# Designing a minibinder against a BppU N-terminal domain-containing protein

The target is a BppU N-terminal domain-containing protein from a marine sediment metagenome.

Target sequence: MSELNENAITRVATVTGIDAKVVAVTSLYTVPTSKTFIPDHIVIRVTSFTSGGKGVEAIASFGGNSATYDDFLNTVTYTIAASGVFTTDRVTDGTFVVVQAAGDVFSISIETGSNATTETWAVEVYGYLI

Starting binder sequence: YRTFAEAVKDLPPDEIARVAKEELRELLALVDEIEEESDEKGGIRNVRVNSPDIRDFFGGLKLIFKLDDDNILHVYILIGKKALKVAVDLDEIR

Modelled complex:
């Protein structure tokens, strides 16, 4: 049986307009019924930034709603100093990645808001549907 | 040991990852060719690894192989509800 499309890395979501100043959960990707999802990495693109003397960085987690949004990345500090930059967080060598179940909602949880005057993110989610 | 499951029985997660990486390095060193399924450049590309030895040792498990621009093979080994990520530098295992 062919599994070629099931094994391809896929950008499964791009969600714009995420306010890194606001403590909130934003849904990124709902895993299709009949599939499971292996998250590989996320990309945060900073689409708007004005420091205003920022002293507090955003802290965020990523994961499925059934795991309180932190079974992929837990409490990561994102140091942002400009717009137009991006950062990538990827599964590292030798780690176990939790496979996201059908119907689960892979989300970003902003747990500490940045105190920049403006800080808006676009978040891309990459992985494998299997 | 004849299979991965036998080799890692009762091991903690970090030792499971070590065994997987060590065996993959040894078995991949015997592979003559890795077929790329896409000519797109831009990070990780899908590849097919046709190895009876890998299939036999990791039998019953699904393995997903991705190759990056630095010639690192990223392998995901599906074990229950998790996937073990292992990276193998193909330039180091000649």
């Amino acid at each position: 049986m062919s599994e070629l499309n099931e094994n391809a890395i896929t950008r499964v979501a791009t969600v714009t307009g995420i306010d890194a100043k606001v403590v909130a959960v934003t849904s990124l990707y709902t895993v299709p019924t009949s599939k499971t999802f292996i998250p590989d990495h996320i990309v945060i693109r900073v689409t708007s930034f004005t420091s205003g003397g920022k002293g507090v960085e955003a802290i965020a987690s990523f994961g499925g709603n059934s795991a309180t949004y932190d079974d992929f990345l837990n409490t990561v500090t994102y140091t942002i100093a400009a717009s137009g930059v991006f950062t990538t967080d990827r599964v590292t060598d030798g780690t176990f990645v939790v496979v996201q179940a059908a119907g689960d909602v892979f989300s970003i949880s902003i747990e500490t808001g940045s105190n920049a005057t403006t800080e808006t993110w676009a978040v891309e989610v990459y992985g494998y549907l299997i | 040991y004849r299979t991965f499951a036998e080799a890692v029985k009762d091991l903690p997660p970090d030792e499971i990852a070590r065994v997987a990486k060590e065996e993959l390095r040894e078995l991949l060193a015997l592979v003559d060719e890795i077929e790329e399924e896409s000519d797109e450049k831009g990070g990780i590309r899908n590849v097919r690894v046709n190895s009876p030895d890998i299939r036999d040792f990791f039998g019953g498990l699904k393995l997903i192989f991705k190759l990056d621009d630095d010639n690192i093979l990223h392998v995901y080994i599906l074990i229950g509800k998790k996937a073990l990520k292992v990276a193998v530098d193909l330039d180091e295992i000649r």

All structures and effects on binding described here are computed predictions, not laboratory measurements.

## 1. What does K85V do to the starting design?

Predicted affinity is lower. Lys85, in the binder's fourth strand, rests against the target's Val91 and hydrogen-bonds to its backbone. Valine keeps the main-chain pairing with target Gly94 and Thr95 and touches Val91 and Val97, but its side chain cannot form a hydrogen bond, which may explain the decline. Binder Ala83 also loses contact with target Ile38.

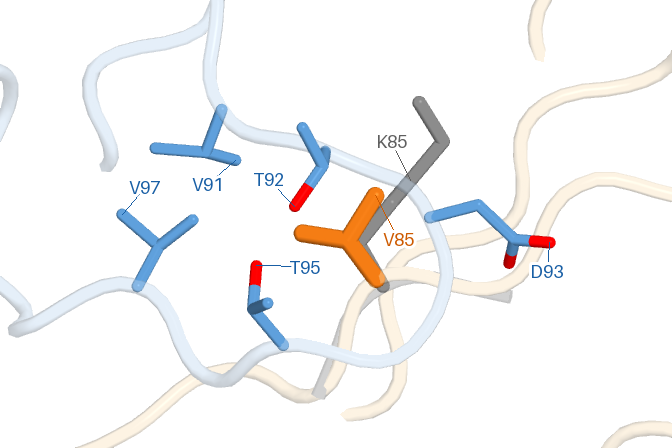
K85V beside target Val91 and Val97, with the old side chain gray, the new one orange and target residues blue. Here and below, any dashes link polar atoms that lie close in one sampled model; some don't hold up in repeat predictions, and the text doesn't count them.

## 2. How does A17P + Y76H + K82E fare?

This mutant ranks far worse than the start. In the binder's third strand, Tyr76 lies against target Ile38 and Tyr128 and hydrogen-bonds to Asp40. Histidine bonds to Asp40 and Tyr128 but loses Ile38. Glu82, in the fourth strand, keeps target Phe96 and gives up Val98. In the second helix, Pro17 gains contact with Phe96 while Pro13 loses it. No single change can be blamed yet.

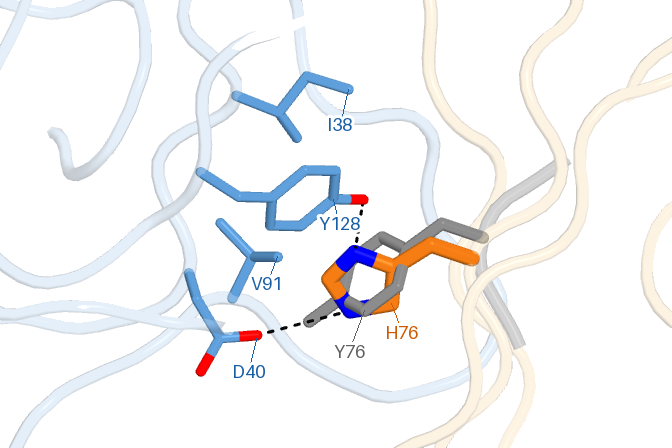
Y76H with target Ile38, Asp40 and Tyr128.

## 3. What follows from P13E + N46Q + K81F?

It ranks worse than the start. Binder Glu13 still touches target Phe96, and Phe81, in a loop, retains the main-chain bond to target Val99. In the first strand, Gln46 trades packing against target Ala8 for a bond to its backbone and contact with Asn7. These contacts offer no clear reason for the decline.

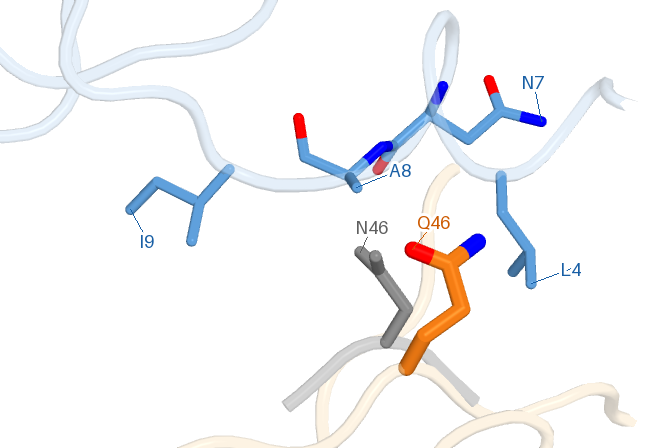
N46Q near target Asn7 and Ala8.

## 4. How does the binder respond to K85Q?

The result is a lower predicted affinity. Glutamine is polar, but it is uncharged and shorter than lysine, and it loses both the packing and the hydrogen bond at target Val91. Binder Lys66 now forms a salt bridge with target Asp40 but also nears the like-charged Arg90. As with valine, the missing bond to Val91 is a plausible cause.

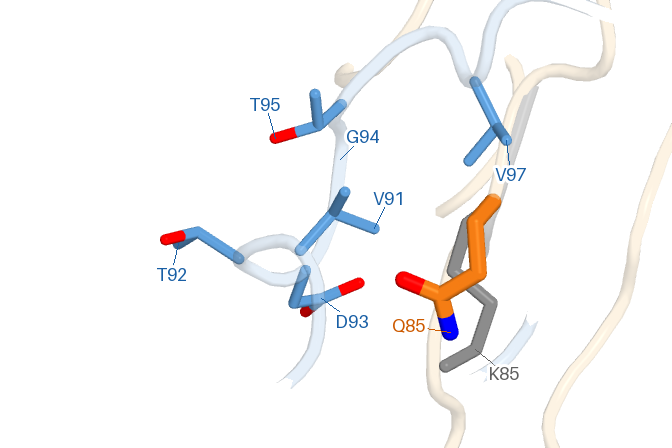
K85Q alongside target Val91, Gly94 and Thr95.

## 5. What happens with I79F + K81N + L84M?

The mutant ranks far worse, and no reliable binding arrangement emerges. In the starting binder, Leu84 of the fourth strand sits against target Phe96, Ile79 of the third grazes it, and Lys81 bonds to the Val99 backbone. Reshaping the side chains around Phe96 may spoil the fit, but the new contacts cannot be judged.

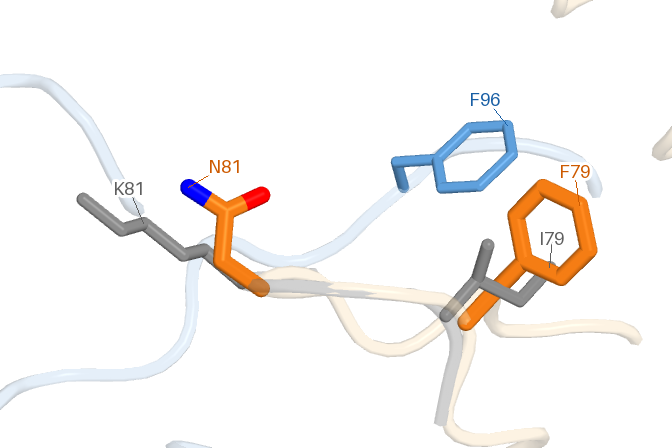
K81N and I79F with target Phe96.

## 6. What is the effect of Y76I?

Predicted affinity is far lower, and the binder's placement becomes uncertain. Isoleucine is hydrophobic, but it lacks both the broad ring that meets target Ile38 and Tyr128 and a group that can bond to Asp40. This partly nonpolar, partly charged patch seems to need both features.

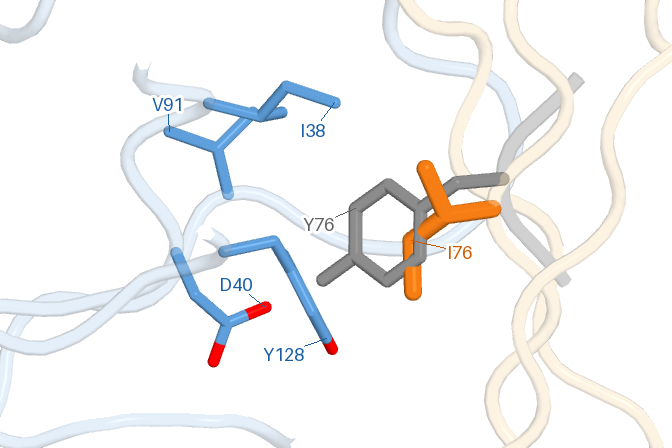
Y76I among target Ile38, Asp40 and Tyr128.

## 7. Where does P13Y + Y76L + K85R rank?

It ranks far worse than the start. Binder Tyr13 stays on target Phe96. Arg85 leaves target Val91 for a salt bridge and other contacts at Asp40, and also touches Thr92 and Val97. Leu76 keeps target Tyr128 but loses Ile38 and the Asp40 bond. The losses at 76 and 85 resemble earlier ones, though their shares cannot be separated.

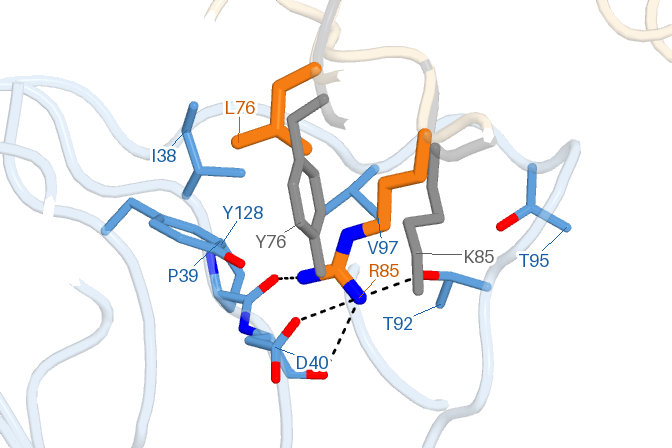
K85R and Y76L around target Ile38, Asp40 and Tyr128.

## 8. What comes of I64V + V86T + A87R?

Predicted affinity is far lower, with no dependable model of the complex. Originally, Ala87 in the binder's fourth strand fits against target Asp93 and bonds to it through the main chain. Its neighbor Val86 brushes Asp93 and Gly94, and Ile64 in the second strand lightly meets Asn7, Ile38 and Ile130. Arginine might be too bulky here, or the other changes might unsettle the binder's sheet.

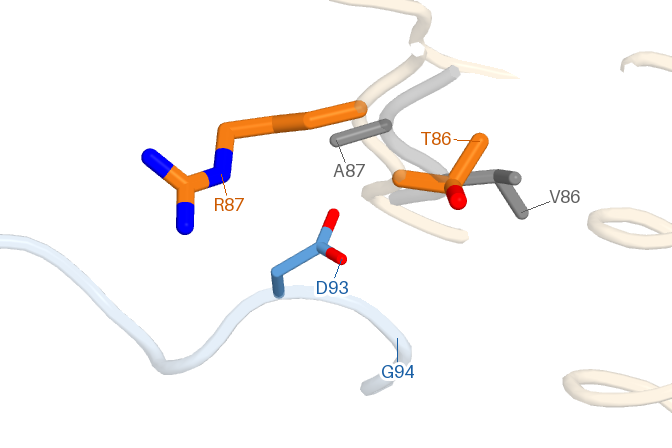
A87R and V86T by target Asp93 and Gly94.

## 9. How does P13K + I44V + K66D compare with the start?

It ranks far better and becomes the running best, so all three changes carry forward. Binder Lys13 keeps the contact with target Phe96. Loop residue Val44 settles against target Ile9, which isoleucine only skimmed. In the second strand, Asp66 exchanges lysine's bond to the target Asn7 backbone for one to Tyr128, while still packing against that residue. Removing a positive charge near target Arg90 may also help, but the credit belongs to the set.

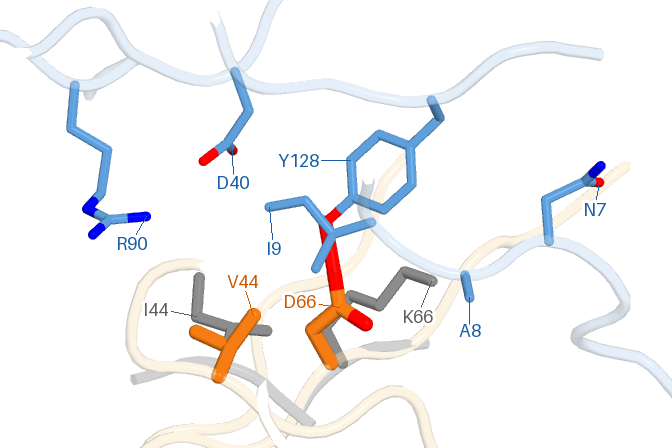
K66D and I44V with target Asn7, Ile9, Arg90 and Tyr128.

## 10. What does R55K + K62D + L63P do?

Against the new running best, it ranks worse. Arg55 in the binder's third helix touches target Met1, loop residue Lys62 grazes Ile130, and Leu63 in the second strand grazes Leu4 and Asn5. None of the replacements holds a lasting contact. These small losses may add up, and proline, lacking a backbone NH, could disturb the strand.

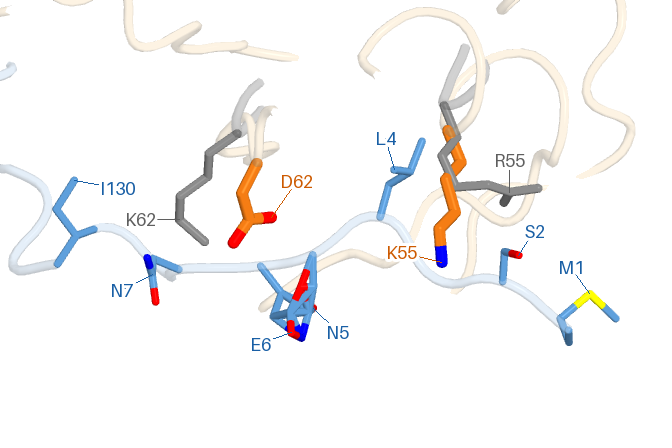
R55K and K62D near target Met1, Asn7 and Ile130.

## 11. How does Y76H fare alone?

Predicted affinity is lower than for the running best. Binder His76 still bonds to target Asp40 but no longer packs against Ile38 or Tyr128, and binder Asp66 comes close to the like-charged Asp40. New contacts from binder Gly42 to target His41 and binder His74 to target Arg90 do not compensate. The hydrogen bond alone appears insufficient.

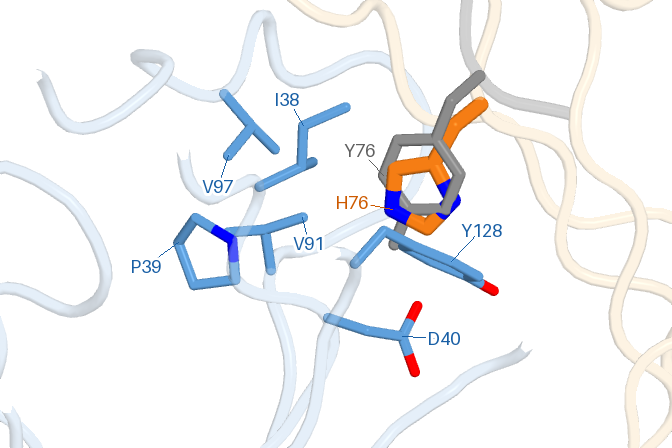
Y76H facing target Ile38, Asp40 and Tyr128.

## 12. What results from S51V + R55K + A83Q?

This mutant ranks far worse than the running best. Binder loop residue 51 loses its faint contact with target Leu4, and Lys55 leaves Met1, only brushing Ser2 and Leu4. In the fourth strand, Gln83 keeps target Ile38 and the main-chain bond to Val97, and adds packing against Val97 and Val99. A polar amide may suit this hydrophobic spot poorly, though it is not tested alone. Binder Lys85 also nears the positive target Arg90.

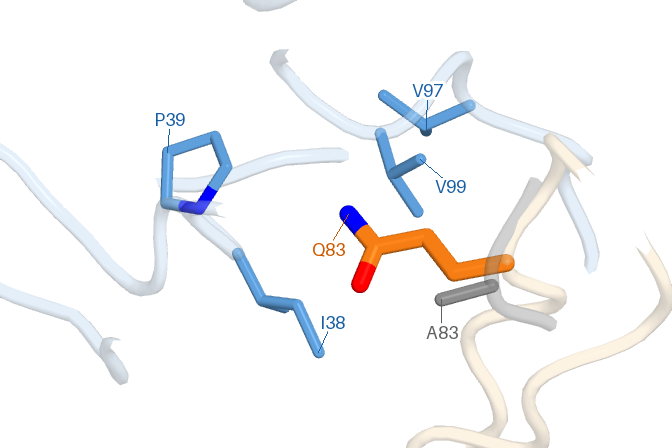
A83Q amid target Ile38, Val97 and Val99.

## 13. What does A17P do by itself?

Predicted affinity is about the same, and the running best stays. Proline keeps alanine's contact with target Gly94 and adds Phe96, while binder Phe65 loses target Leu4. The second helix seems to tolerate proline here, without a net benefit.

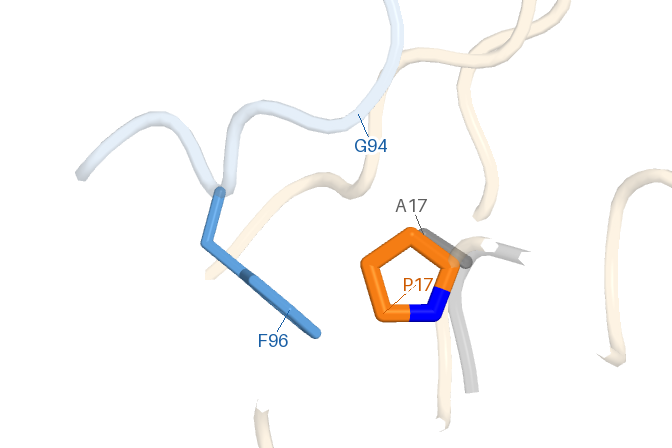
A17P next to target Gly94 and Phe96.

## 14. How does K85V behave in the running best?

It ranks worse here too. Binder Val85 preserves the strand pairing and touches target Val97, but loses both the packing and the bond at Val91. Elsewhere, binder Leu84 loses target Gly94 and binder Phe65 loses target Leu4. Lysine's long chain and bonding tip again seem to matter.

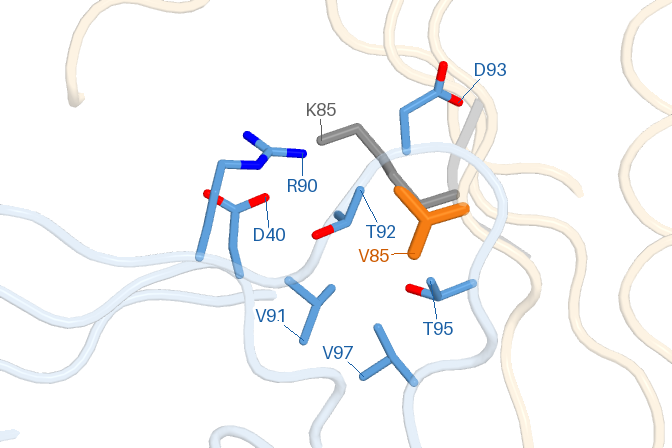
K85V with target Asp40, Val91 and Val97.

## 15. What is the effect of K82E alone?

Predicted affinity is higher, and this mutant becomes the running best. Binder Glu82 stays against target Phe96 and drops lysine's contact with Val98, so the contacts do not explain the gain. Charge within the binder is one possibility. The result also suggests that Y76H contributed to the second mutant's decline, although the backgrounds differ.

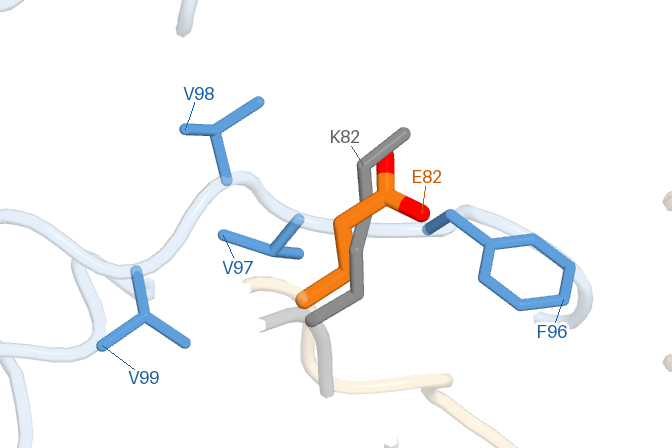
K82E beside target Phe96 and Val98.

## 16. How does Y76H fare with Glu82 in place?

It ranks worse than the running best, in which binder Tyr76 touches target Ile38, Asp40, Val97 and Tyr128. Histidine retains only Tyr128 and the Asp40 hydrogen bond. Binder Lys85 also loses its salt bridge to Asp40 and its bond to Val91, hinting that tyrosine helps position it. Contacts gained with target Ile9, His41 and Arg90 do not make up the difference.

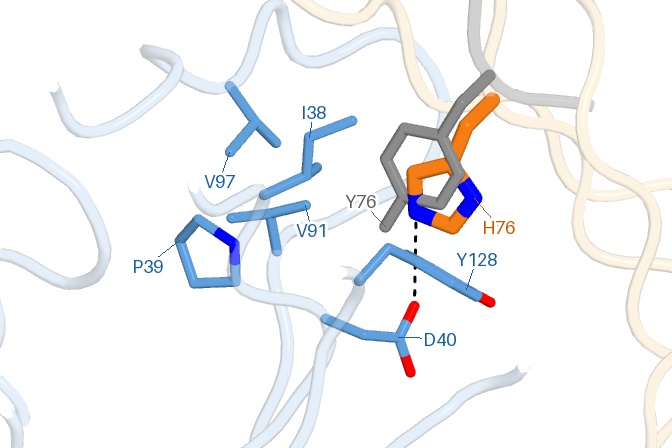
Y76H among target Ile38, Asp40, Val97 and Tyr128.

## 17. What happens with A7E + K41Y + K85V?

Predicted affinity is far lower, and the binder shifts on the target. Position 7, in its first helix, has no stable target contact before or after. Loop residue Tyr41 spreads over target Ile9, Thr10 and Arg11, where lysine only grazed Ile9. Val85 forfeits the Asp40 salt bridge and the Val91 bond, and binder Asp66 nears Asp40. K85V probably contributes, given its earlier results, but may not account for the whole drop.

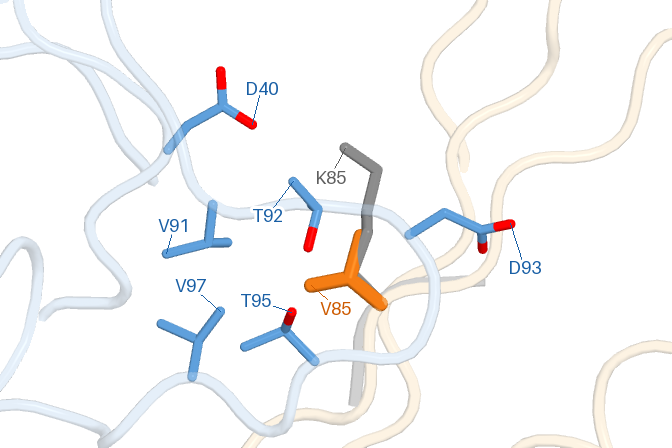
K85V near target Asp40, Val91 and Val97.

## The best design and what the target favors

The best design is mutant 15, carrying P13K + I44V + K66D + K82E. It ranks far better than the start, and its interface is predicted with confidence.

Final binder sequence: YRTFAEAVKDLPKDEIARVAKEELRELLALVDEIEEESDEKGGVRNVRVNSPDIRDFFGGLKLIFDLDDDNILHVYILIGKEALKVAVDLDEIR

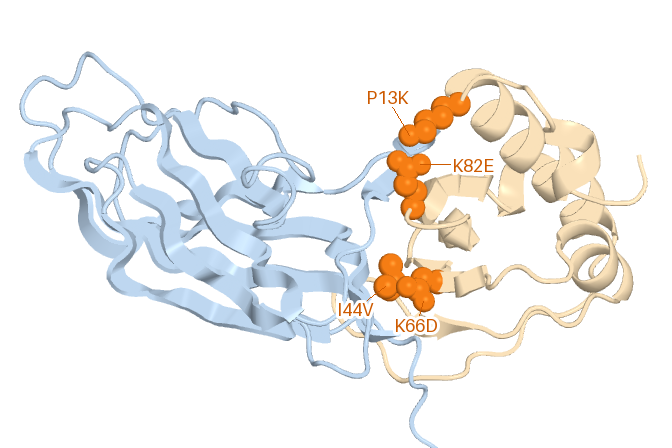
The whole final complex, with the target pale blue, the binder pale orange and side chains that differ from the start as orange spheres.

The predictions favor a binder whose residues 81 to 87 run along target residues 93 to 99, joined by main-chain hydrogen bonds. The clearest side-chain preferences are at binder positions 76 and 85. Tyrosine at 76 combines a broad ring for target Ile38, Val97 and Tyr128 with a bond to Asp40. Lysine at 85 has the reach and charge to engage both the Val91 backbone and Asp40.

Around these, binder Leu78 and Ala83 cover target Ile38, while Lys13, Ile16, Glu82 and Leu84 surround Phe96, and Lys21 and Ala87 meet Asp93. Glutamate is preferred to lysine at 82. Asp66, bonded to target Tyr128, and Val44, against target Ile9, are favored as a set with Lys13.

The predictions argue against histidine or aliphatic residues at 76, and valine or glutamine at 85. Enlarging Ala83 or Ala87 and placing proline at 63 also look risky, though that evidence comes only from combined changes. Extra contacts are no guarantee of higher predicted affinity, especially when they come with the loss of those made by Tyr76 or Lys85.